The target is a single-stranded DNA-binding protein from Shewanella algae, and the sequence shown may be one domain of it. Proteins of this family coat exposed single strands of DNA. The binder is an antibody Fv, one heavy-chain and one light-chain variable domain.

Target: MEMVKIELQAPECNMQSRTFPAKDDKPAVTRHFQIGWMWNGSRFPVQVQIPLEDGQPPYAPGDYSIHVSNFRANRFQKIELDPFKLILVPYADKQSKQ

Starting design: VH: DVQLQESGPGLVKPSQSLSLTCSVTGYSINERLVVNWIRQFPGNKLEWMGYIQWVGVSQYNPSLKNRVSITRDTSKNQFFLKLNSVTAEDTARYYCTRKKSDNLYWGQGTLVTVSA VL: DIVMTQSQKFMSTSVGDRVSITCKASQNLGDELAWYQQKPGQSPKLLIYSAAFRATGVPDRFTGSGSGTDFTLTINNMKSEDLADYFCQQLKRPPLTFGAGTKLELK

In silico complex, binder last:
């Protein structure tokens, strides 16, 4: 069974940050992220940003899949993925170990 | 009031495994808790060993060559470090750490001596 | 691995002095660097995160500066309780490596 694969390659995947400016009642906030490449069955991979939680170390370079907890049902009972709570897990080999 | 406390045997024989427990208090069950393990060798050198994040996914320092395992027991708020095939070079003080807001909390550390 | 170099293993100083401890990275970190203080018999304590931000409870005489590959921890108006080992750590890419430390001593 094919799984979504996200590739993280150094130095491109090194942790970066982005600051969102202050708005009215909310202070400026800095978010950390990594750049990766997603393989999802299309002919070519697409660049993606992998968000990191406060205090979360960056993922090491390597191949990853998406943790099941990232999927949710929206208010219309349709499956969706939360792009701001993305959790990567090591990419599983297609072949099961016996 | 976040607290971490390491525990485990202080003496381990070469070629055996060391197993340590980090007990964490002062956090809510819904918190996205990340726990790192860091050790400090004689002579004060610090080494990051790896971490475990809130859903149980771990990553490790490759210098440990797959000897390390970091796991958790969510029912007990406990985190575990196992290091296999130890040698005298694994003698160190082992710490668990946790970040909250603008602070990084360290346990007291537990000394593990690897000696015949 | 990103190598963190603290070129001075020991630094002698006097109470009231301004002390600067340096840390160099083998690769560009942006601002992803932390400083720690460790007093004898104690666990390390976070002083500075993201190169320049003081952790909660850290006196304002401690300042962090630098970006990229060259970083400095400065202690203004040195006090006797500041005698400790100081370590930098990069948080840019695993493994999250530390410098070898700088021990601050009285003259």
């Amino acid at each position: 069974m094919e799984m979504v694969k996200i590739e993280l390659q150094a130095p491109e995947c090194n942790m970066q940050s982005r600051t969102f400016p202050a708005k009215d009642d909310k202070p400026a906030v800095t978010r950390h992220f990594q750049i990766g490449w997603m393989w999802n069955g299309s002919r070519f991979p697409v660049q993606v940003q992998i968000p990191l939680e406060d205090g979360q170390p960056p993922y090491a370079p390597g191949d990853y899949s998406i943790h099941v907890s990232n999927f949710r049902a929206n208010r219309f009972q349709k499956i969706e993925l939360d792009p701001f709570k993305l959790i990567l897990v090591p990419y599983a080999d297609k072949q099961s170990k016996q | 009031d976040v607290q971490l406390q390491e525990s485990g045997p202080g003496l381990v024989k070469p070629s055996q495994s060391l197993s340590l427990t980090c007990s964490v208090t002062g956090y809510s069950i819904n918190e996205r808790l990340v726990v790192n393990w860091i050790r400090q060798f004689p002579g004060n050198k610090l080494e990051w060993m790896g971490y475990i994040q809130w859903v149980g996914v771990s990553q490790y320092n490759p210098s440990l060559k797959n000897r390390v395992s970091i796991t958790r027991d969510t029912s007990k708020n406990q985190f575990f470090l196992k290091l296999n095939s130890v040698t005298a070079e694994d003698t160190a003080r082992y710490y668990c750490t946790r970040k909250k807001s603008d602070n990084l909390y360290w346990g007291q550390g537990t000394l593990v001596t690897v000696s015949a | 691995d990103i190598v963190m170099t603290q070129s001075q293993k020991f630094m002698s100083t006097s109470v009231g002095d301004r002390v600067s401890i340096t840390c160099k990275a083998s690769q560009n970190l942006g601002d992803e660097l932390a400083w720690y203080q460790q007093k004898p018999g104690q666990s390390p304590k976070l002083l500075i995160y993201s190169a320049a931000f003081r952790a909660t409870g850290v006196p304002d005489r401690f300042t962090g500066s630098g970006s990229g590959t060259d970083f400095t921890l400065t202690i203004n108006n040195m006090k006797s309780e500041d005698l400790a080992d100081y370590f930098c750590q990069q948080l840019k890419r695993p493994p999250l490596t530390f410098g070898a430390g700088t021990k601050l001593e009285l003259k």

Residues are numbered sequentially along each chain, so antibody numbers may differ from standard schemes. The site on the target combines a loop running from E53 to P61, strand residues I87, L88 and V89 with neighbouring K85, and a second region around A10, N14, M15 and S17. It offers acidic residues (E53, D54), a run of prolines (P57, P58, P61) and greasy strand side chains.

Structures and changes in binding alike are computed here, not measured, and whether any of these designs really binds is unknown. Each candidate is compared with the working design, the best version so far. A swap that improves the prediction is carried forward, and any other is dropped. The starting design has no confidently modelled position on the target, so its contacts cannot be read.

### Candidate 1: light-chain E32→H

Is light-chain E32→H tolerated without loss of affinity?

Prediction: Yes, tolerated, with affinity about unchanged. The working design stays as it is. Position 32 lies in CDR-L1, the first light-chain loop. The swap trades a negatively charged side chain for a histidine ring that is often neutral. Neither version has a reliable pose, so the contacts cannot say why the two come out level.

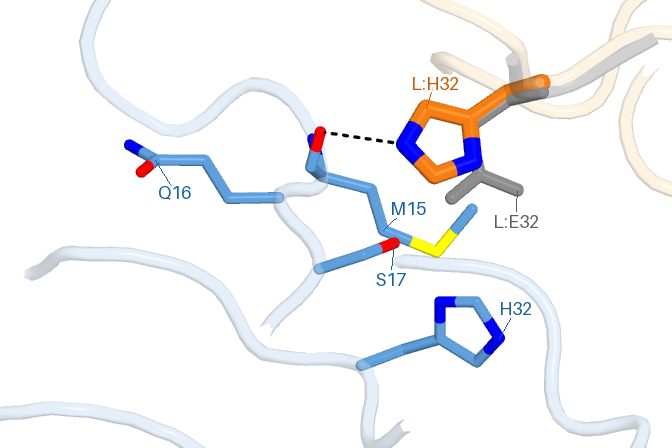
Light-chain E32→H in close-up, with the old side chain gray, the new one orange and target residues M15, Q16, S17 and H32 blue. Throughout, dashed lines are the polar contacts of just the one model drawn; the description keeps to bonds found in a majority of the models.

### Candidate 2: heavy-chain R32→L

What's the verdict on heavy-chain R32→L?

Prediction: Unfavourable, with weaker binding, so R32 stays. This residue is in CDR-H1. Arginine is long and positively charged, while leucine is shorter, greasy and uncharged. No trusted contacts exist before or after. One plausible inference is that the lost positive charge matters, since the target's site carries the acidic pair E53 and D54.

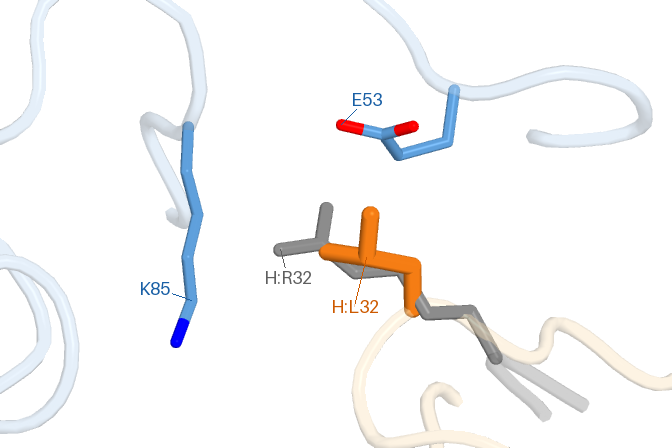
Heavy-chain R32→L in close-up, with target residues E53 and K85.

### Candidate 3: heavy-chain Y51→R

True or false: heavy-chain Y51→R strengthens binding to the target.

Prediction: False; binding gets weaker. The working design keeps Y51, which sits in CDR-H2. Tyrosine brings an aromatic ring with a polar hydroxyl; arginine brings a flexible chain with a positive charge. Neither is placed confidently against the target, so the reason for the loss stays open.

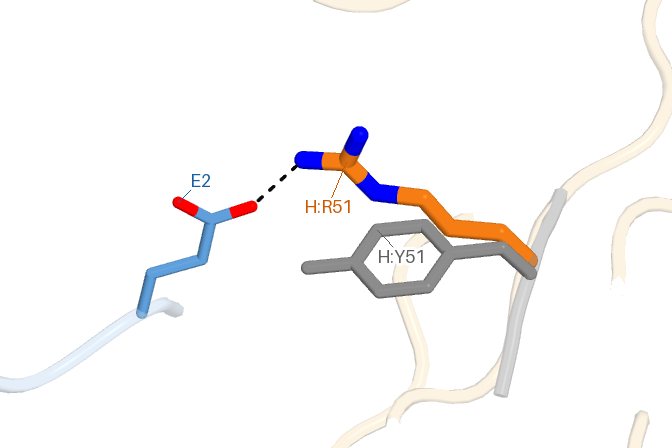
Heavy-chain Y51→R in close-up, with the old binder laid onto the new pose and target residue E2 drawn.

### Candidate 4: heavy-chain Y51→M

Does heavy-chain Y51→M help or hurt?

Prediction: Hurts. Computed binding is weaker, and the tyrosine is kept. Methionine is greasy and flexible, with neither ring nor hydroxyl. Because it is uncharged, an added charge cannot be the whole explanation for losses at this position. Beyond that the models offer little, as neither side chain has a dependable position.

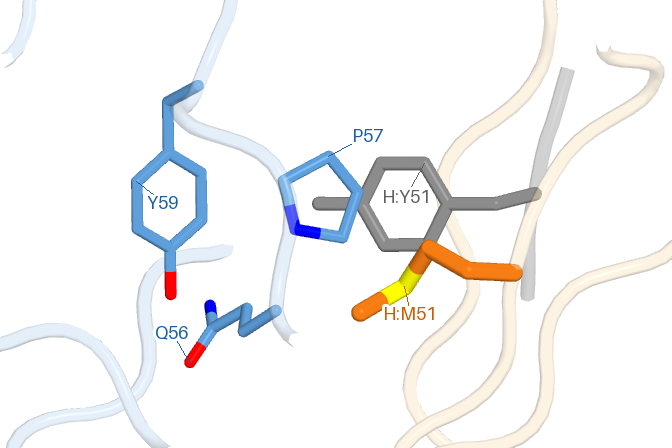
Heavy-chain Y51→M in close-up, with target residues Q56, P57 and Y59.

### Candidate 5: heavy-chain Y51→E

If the heavy-chain Y51→E variant were made, would it lose grip on the target?

Prediction: Yes, its grip would loosen, and the working design again keeps Y51. Glutamate is negatively charged, the opposite of arginine, yet both rank below tyrosine. The sign of the charge therefore does not separate good from bad here. Again there are no reliable contacts to compare.

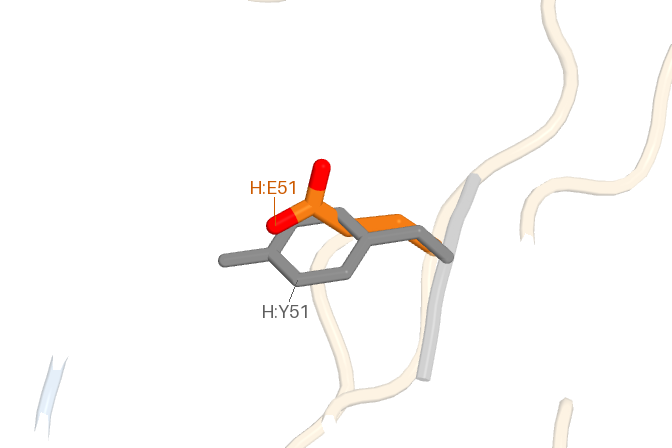
Heavy-chain Y51→E in close-up, with the old binder laid onto the new pose and no target residue near enough to be drawn.

### Candidate 6: light-chain L91→F

Is light-chain L91→F tolerated without loss of affinity?

Prediction: Yes, tolerated, with affinity about the same. The working design does not change. L91 belongs to CDR-L3, the third light-chain loop. Leucine and phenylalanine are both greasy, though phenylalanine is larger and aromatic. That shared character may be why the swap costs little, but without a confident pose no contact can confirm it.

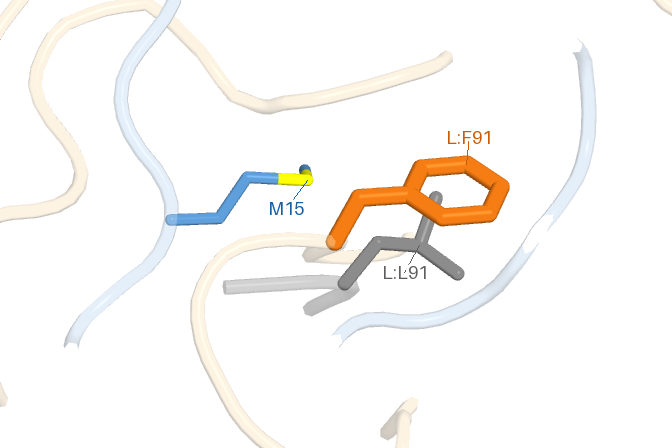
Light-chain L91→F in close-up, with target residue M15.

### Candidate 7: light-chain P94→K

What's the verdict on light-chain P94→K?

Prediction: Unfavourable; binding weakens, and P94 remains. This position is also in CDR-L3. Proline is compact and stiffens the backbone, whereas lysine is long, flexible and positively charged. Any of those differences could matter, but neither version is placed well enough to choose among them.

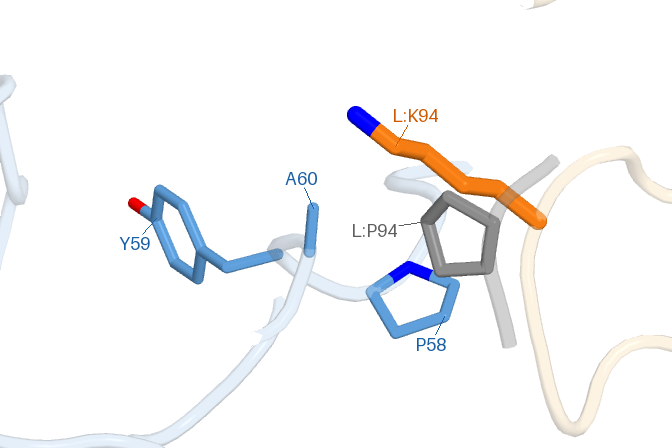
Light-chain P94→K in close-up, with target residues P58, Y59 and A60.

### Candidate 8: heavy-chain W54→Y

True or false: heavy-chain W54→Y strengthens binding to the target.

Prediction: True, binding improves, and Y54 is carried forward into the working design. Position 54 is in CDR-H2. The old tryptophan has no trusted contacts, but the new tyrosine is modelled against E53, K85 and I87 of the target. Tyrosine keeps an aromatic ring while being smaller and carrying a hydroxyl. It may therefore suit a spot where charged and greasy residues meet, though with no readable "before" this is only an inference.

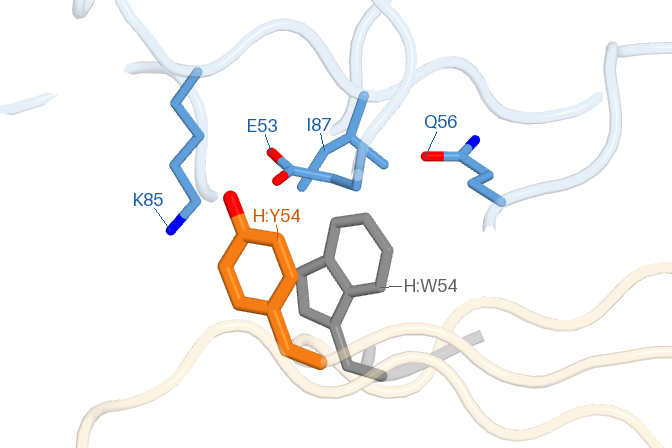
Heavy-chain W54→Y in close-up, with target residues E53, Q56, K85 and I87.

### Candidate 9: heavy-chain Y51→Q

Does heavy-chain Y51→Q help or hurt?

Prediction: Hurts, and badly: the computed loss is large. Y51 is retained. In the working design, which now includes Y54, Y51 can be seen at work: it hydrogen-bonds to the target's Q56 and rests against Q56 and P57. With glutamine the model no longer gives a confident position. Glutamine is polar but has no ring, so polarity alone does not seem to make up for tyrosine here.

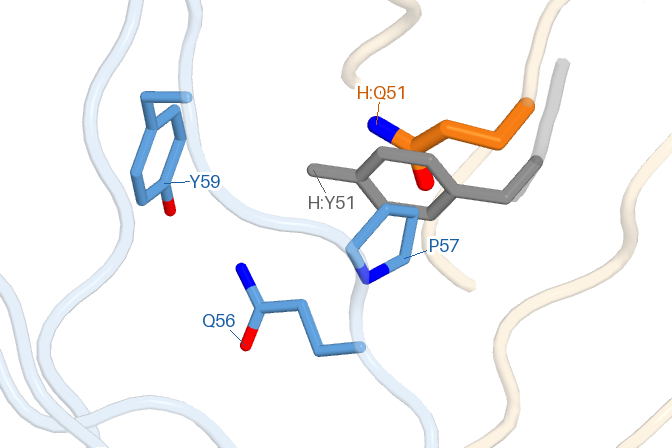
Heavy-chain Y51→Q in close-up, with target residues Q56, P57 and Y59.

### Candidate 10: heavy-chain S101→R

If the heavy-chain S101→R variant were made, would it lose grip on the target?

Prediction: No, its grip stays about the same, and the working design is left alone. S101 lies in CDR-H3, where its backbone, not its side chain, hydrogen-bonds to the target's D54. Arginine at this position keeps that same bond. This probably explains the tie: the side chain changes greatly, but the contact does not depend on it. The added positive charge gains no listed contact of its own.

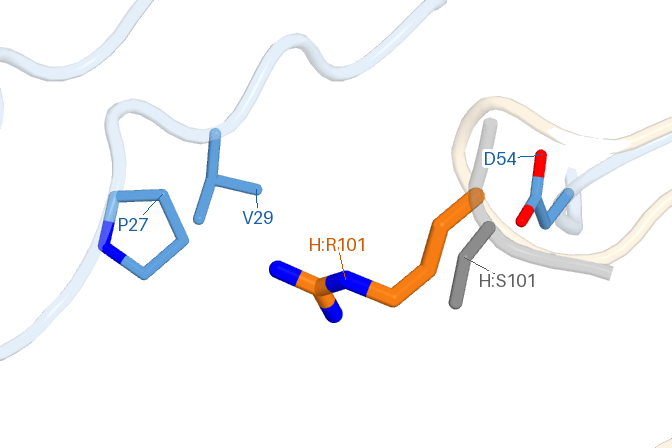
Heavy-chain S101→R in close-up, with target residues P27, V29 and D54.

### Candidate 11: heavy-chain V55→Y

Is heavy-chain V55→Y tolerated without loss of affinity?

Prediction: No, affinity is lost, and by a wide margin. V55 stays. This CDR-H2 valine nestles against H67 and I87 of the target, a small greasy side chain beside a partly greasy surface. Once tyrosine replaces it, no confident pose remains. The likeliest reading is size: tyrosine is much bulkier than valine and may not fit in the same space.

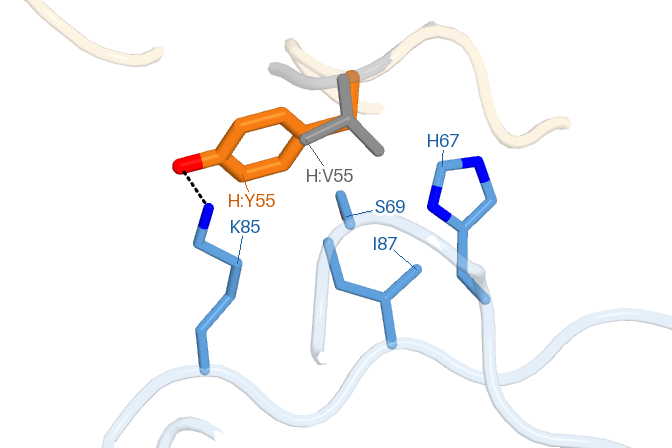
Heavy-chain V55→Y in close-up, with target residues H67, S69, K85 and I87.

### Candidate 12: light-chain K92→G

What's the verdict on light-chain K92→G?

Prediction: Favourable; binding improves by a large step, and G92 joins Y54 in the working design. In CDR-L3, K92 touches the target's N14, and its side chain hydrogen-bonds to the backbone of M15. A second bond links the two backbones. Glycine gives up the side-chain contacts but keeps the backbone-to-backbone bond. Elsewhere in the loop, light-chain R93 now meets A10 and L96 meets P58. Removing a long side chain may let the loop settle so that its neighbours reach the target.

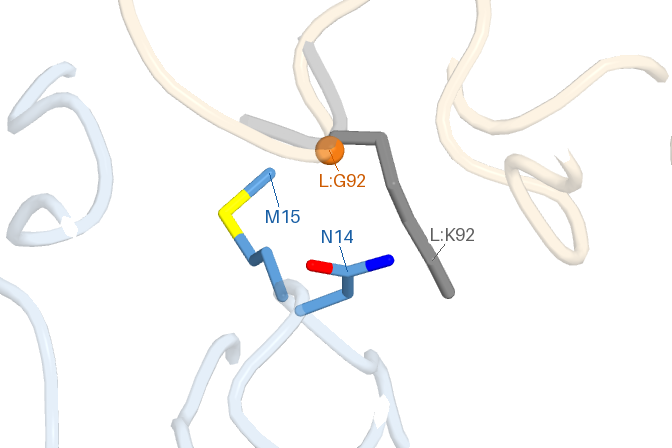
Light-chain K92→G in close-up, with target residues N14 and M15.

### Candidate 13: light-chain N28→R

True or false: light-chain N28→R strengthens binding to the target.

Prediction: False; binding is essentially unchanged, so the working design keeps N28. This CDR-L1 residue sits at the fringe of the interface, with only a marginal contact to the target's N14. Arginine is larger and positively charged, yet its contact with N14 is just as marginal. A residue so weakly engaged probably has little influence either way.

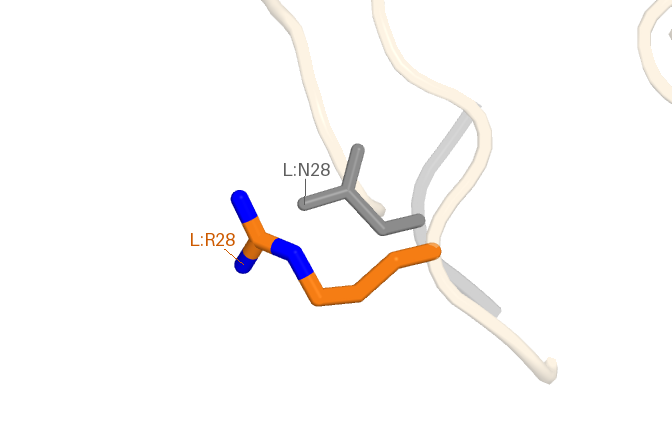
Light-chain N28→R in close-up, with no target residue near enough to be drawn.

### Candidate 14: light-chain P94→V

Does light-chain P94→V help or hurt?

Prediction: Neither. Binding comes out about level, and P94 stays. The proline lies against the target's P58, Y59 and A60. Valine, also compact and greasy, holds on to P58 and A60 but not Y59. Further away, heavy-chain V57 loses its contact with V89, and light-chain L96 loses P58. The similar character of the two side chains may explain the tie, although the contact losses alone would suggest a decline.

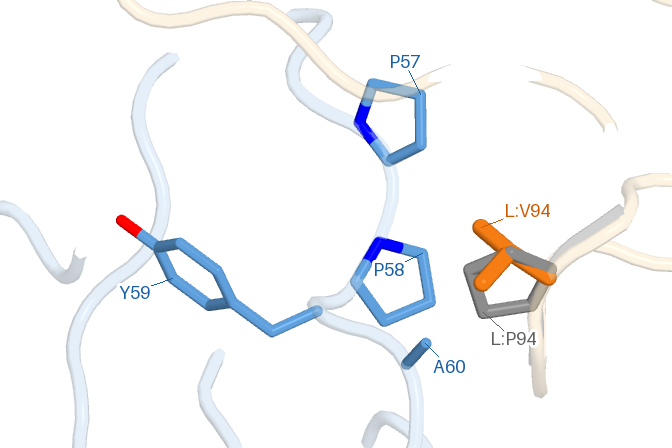
Light-chain P94→V in close-up, with target residues P57, P58, Y59 and A60.

### Candidate 15: heavy-chain Y51→G

If the heavy-chain Y51→G variant were made, would it lose grip on the target?

Prediction: No, its grip stays about the same, though the working design keeps Y51. Glycine has no side chain to replace the hydrogen bond to Q56 or the packing on Q56 and P57, and it makes no steady contact. Heavy-chain V57 also loses H67 and I87. In return, the side chain of heavy-chain Q59 gains a hydrogen bond to the backbone of P58. That gain may offset part of the loss, but the contacts do not fully account for the tie.

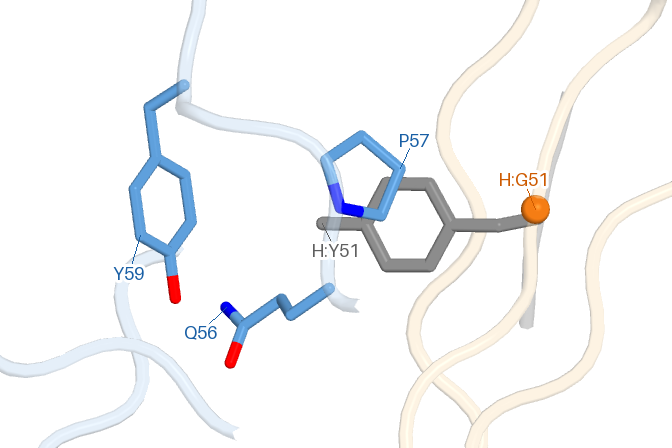
Heavy-chain Y51→G in close-up, with target residues Q56, P57 and Y59.

### Candidate 16: heavy-chain Y51→R

Is heavy-chain Y51→R tolerated without loss of affinity, now that the working design carries Y54 and G92?

Prediction: No, affinity is lost, and the drop is large. Y51 stays. The same swap also ranks lower in the starting design. Here tyrosine's hydrogen bond to Q56 and its packing on Q56 and P57 give way to an arginine with no confident pose. Since glycine roughly holds level in this same background, the trouble may lie less in losing tyrosine than in placing a long, charged side chain there.

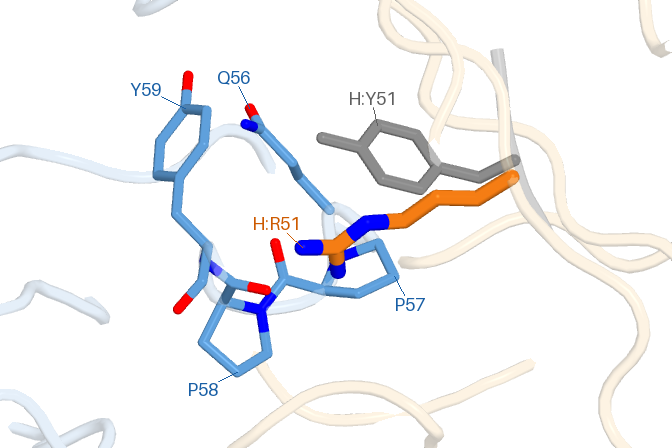
Heavy-chain Y51→R in close-up, with the variant laid onto the earlier design's pose and target residues Q56, P57, P58 and Y59 drawn.

### Candidate 17: light-chain P94→S

What's the verdict on light-chain P94→S?

Prediction: Favourable: binding improves, and S94 enters the working design. Serine is small and polar, and it keeps only A60 of proline's three contacts. Light-chain L96 loses P58, and the backbone hydrogen bond from heavy-chain S101 to D54 disappears. The one listed gain is a hydrogen bond from neighbouring light-chain R93 to the target's N14. That new polar contact may contribute, but the tally of contacts does not clearly explain the improvement.

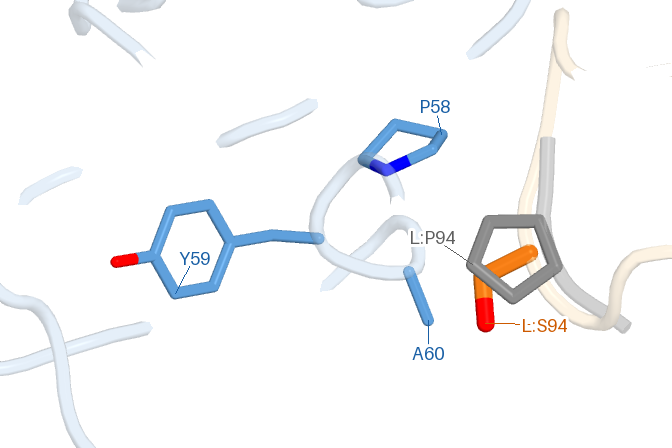
Light-chain P94→S in close-up, with target residues P58, Y59 and A60.

### The final design

The best design overall carries three swaps: heavy-chain W54→Y with light-chain K92→G and P94→S. Its predicted binding is far better than the starting design's, and its modelled interface is moderately confident.

Final design: VH: DVQLQESGPGLVKPSQSLSLTCSVTGYSINERLVVNWIRQFPGNKLEWMGYIQYVGVSQYNPSLKNRVSITRDTSKNQFFLKLNSVTAEDTARYYCTRKKSDNLYWGQGTLVTVSA VL: DIVMTQSQKFMSTSVGDRVSITCKASQNLGDELAWYQQKPGQSPKLLIYSAAFRATGVPDRFTGSGSGTDFTLTINNMKSEDLADYFCQQLGRSPLTFGAGTKLELK

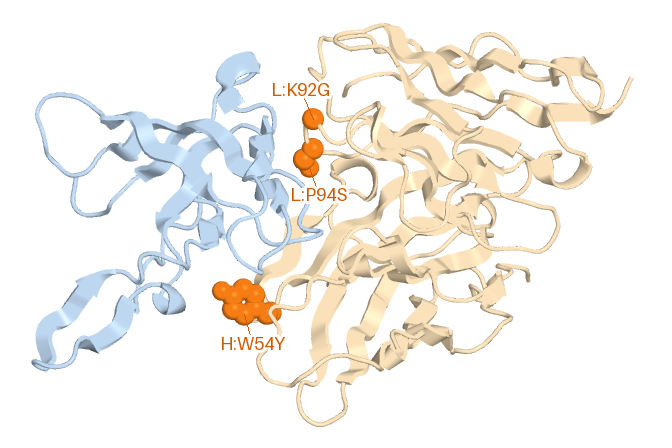
The whole final complex, with the target pale blue, the binder pale orange and the side chains that differ from the start shown as orange spheres.

### What this target wants from a binder

The predictions favor a heavy chain that matches charge with charge around E53 and D54. In the final model, R32 forms a salt bridge with E53 and K99 forms one with D54. Losing R32 to leucine weakens predicted binding; K99 is untested, so its case rests on contacts alone.

Beside the strand, small greasy side chains suit the surface. Heavy-chain V55 and V57 lie against H67 and I87, with V57 also reaching V89, and the bulky tyrosine at 55 is heavily penalized. At 54, tyrosine is preferred to tryptophan. At 51, tyrosine is the safest choice: arginine, methionine, glutamate and glutamine all rank lower, in one background or another. Glycine roughly ties, so tyrosine's contacts are helpful but not proven essential.

On the light chain, the predictions favor a slim CDR-L3: glycine at 92, whose backbone bonds to M15, and serine at 94. Valine at 94 only matches proline, and lysine, tried in the starting design, does worse. R93, untested itself, reaches N14, A10 and P61. E32 hydrogen-bonds to S17 in the final model, yet histidine ranks about level in the start.

What to avoid, then, is bulk at heavy-chain 55, long charged side chains at heavy-chain 51, and lysine at light-chain 92 or 94. A higher count of contacts is not a dependable guide either, since both light-chain improvements give some up.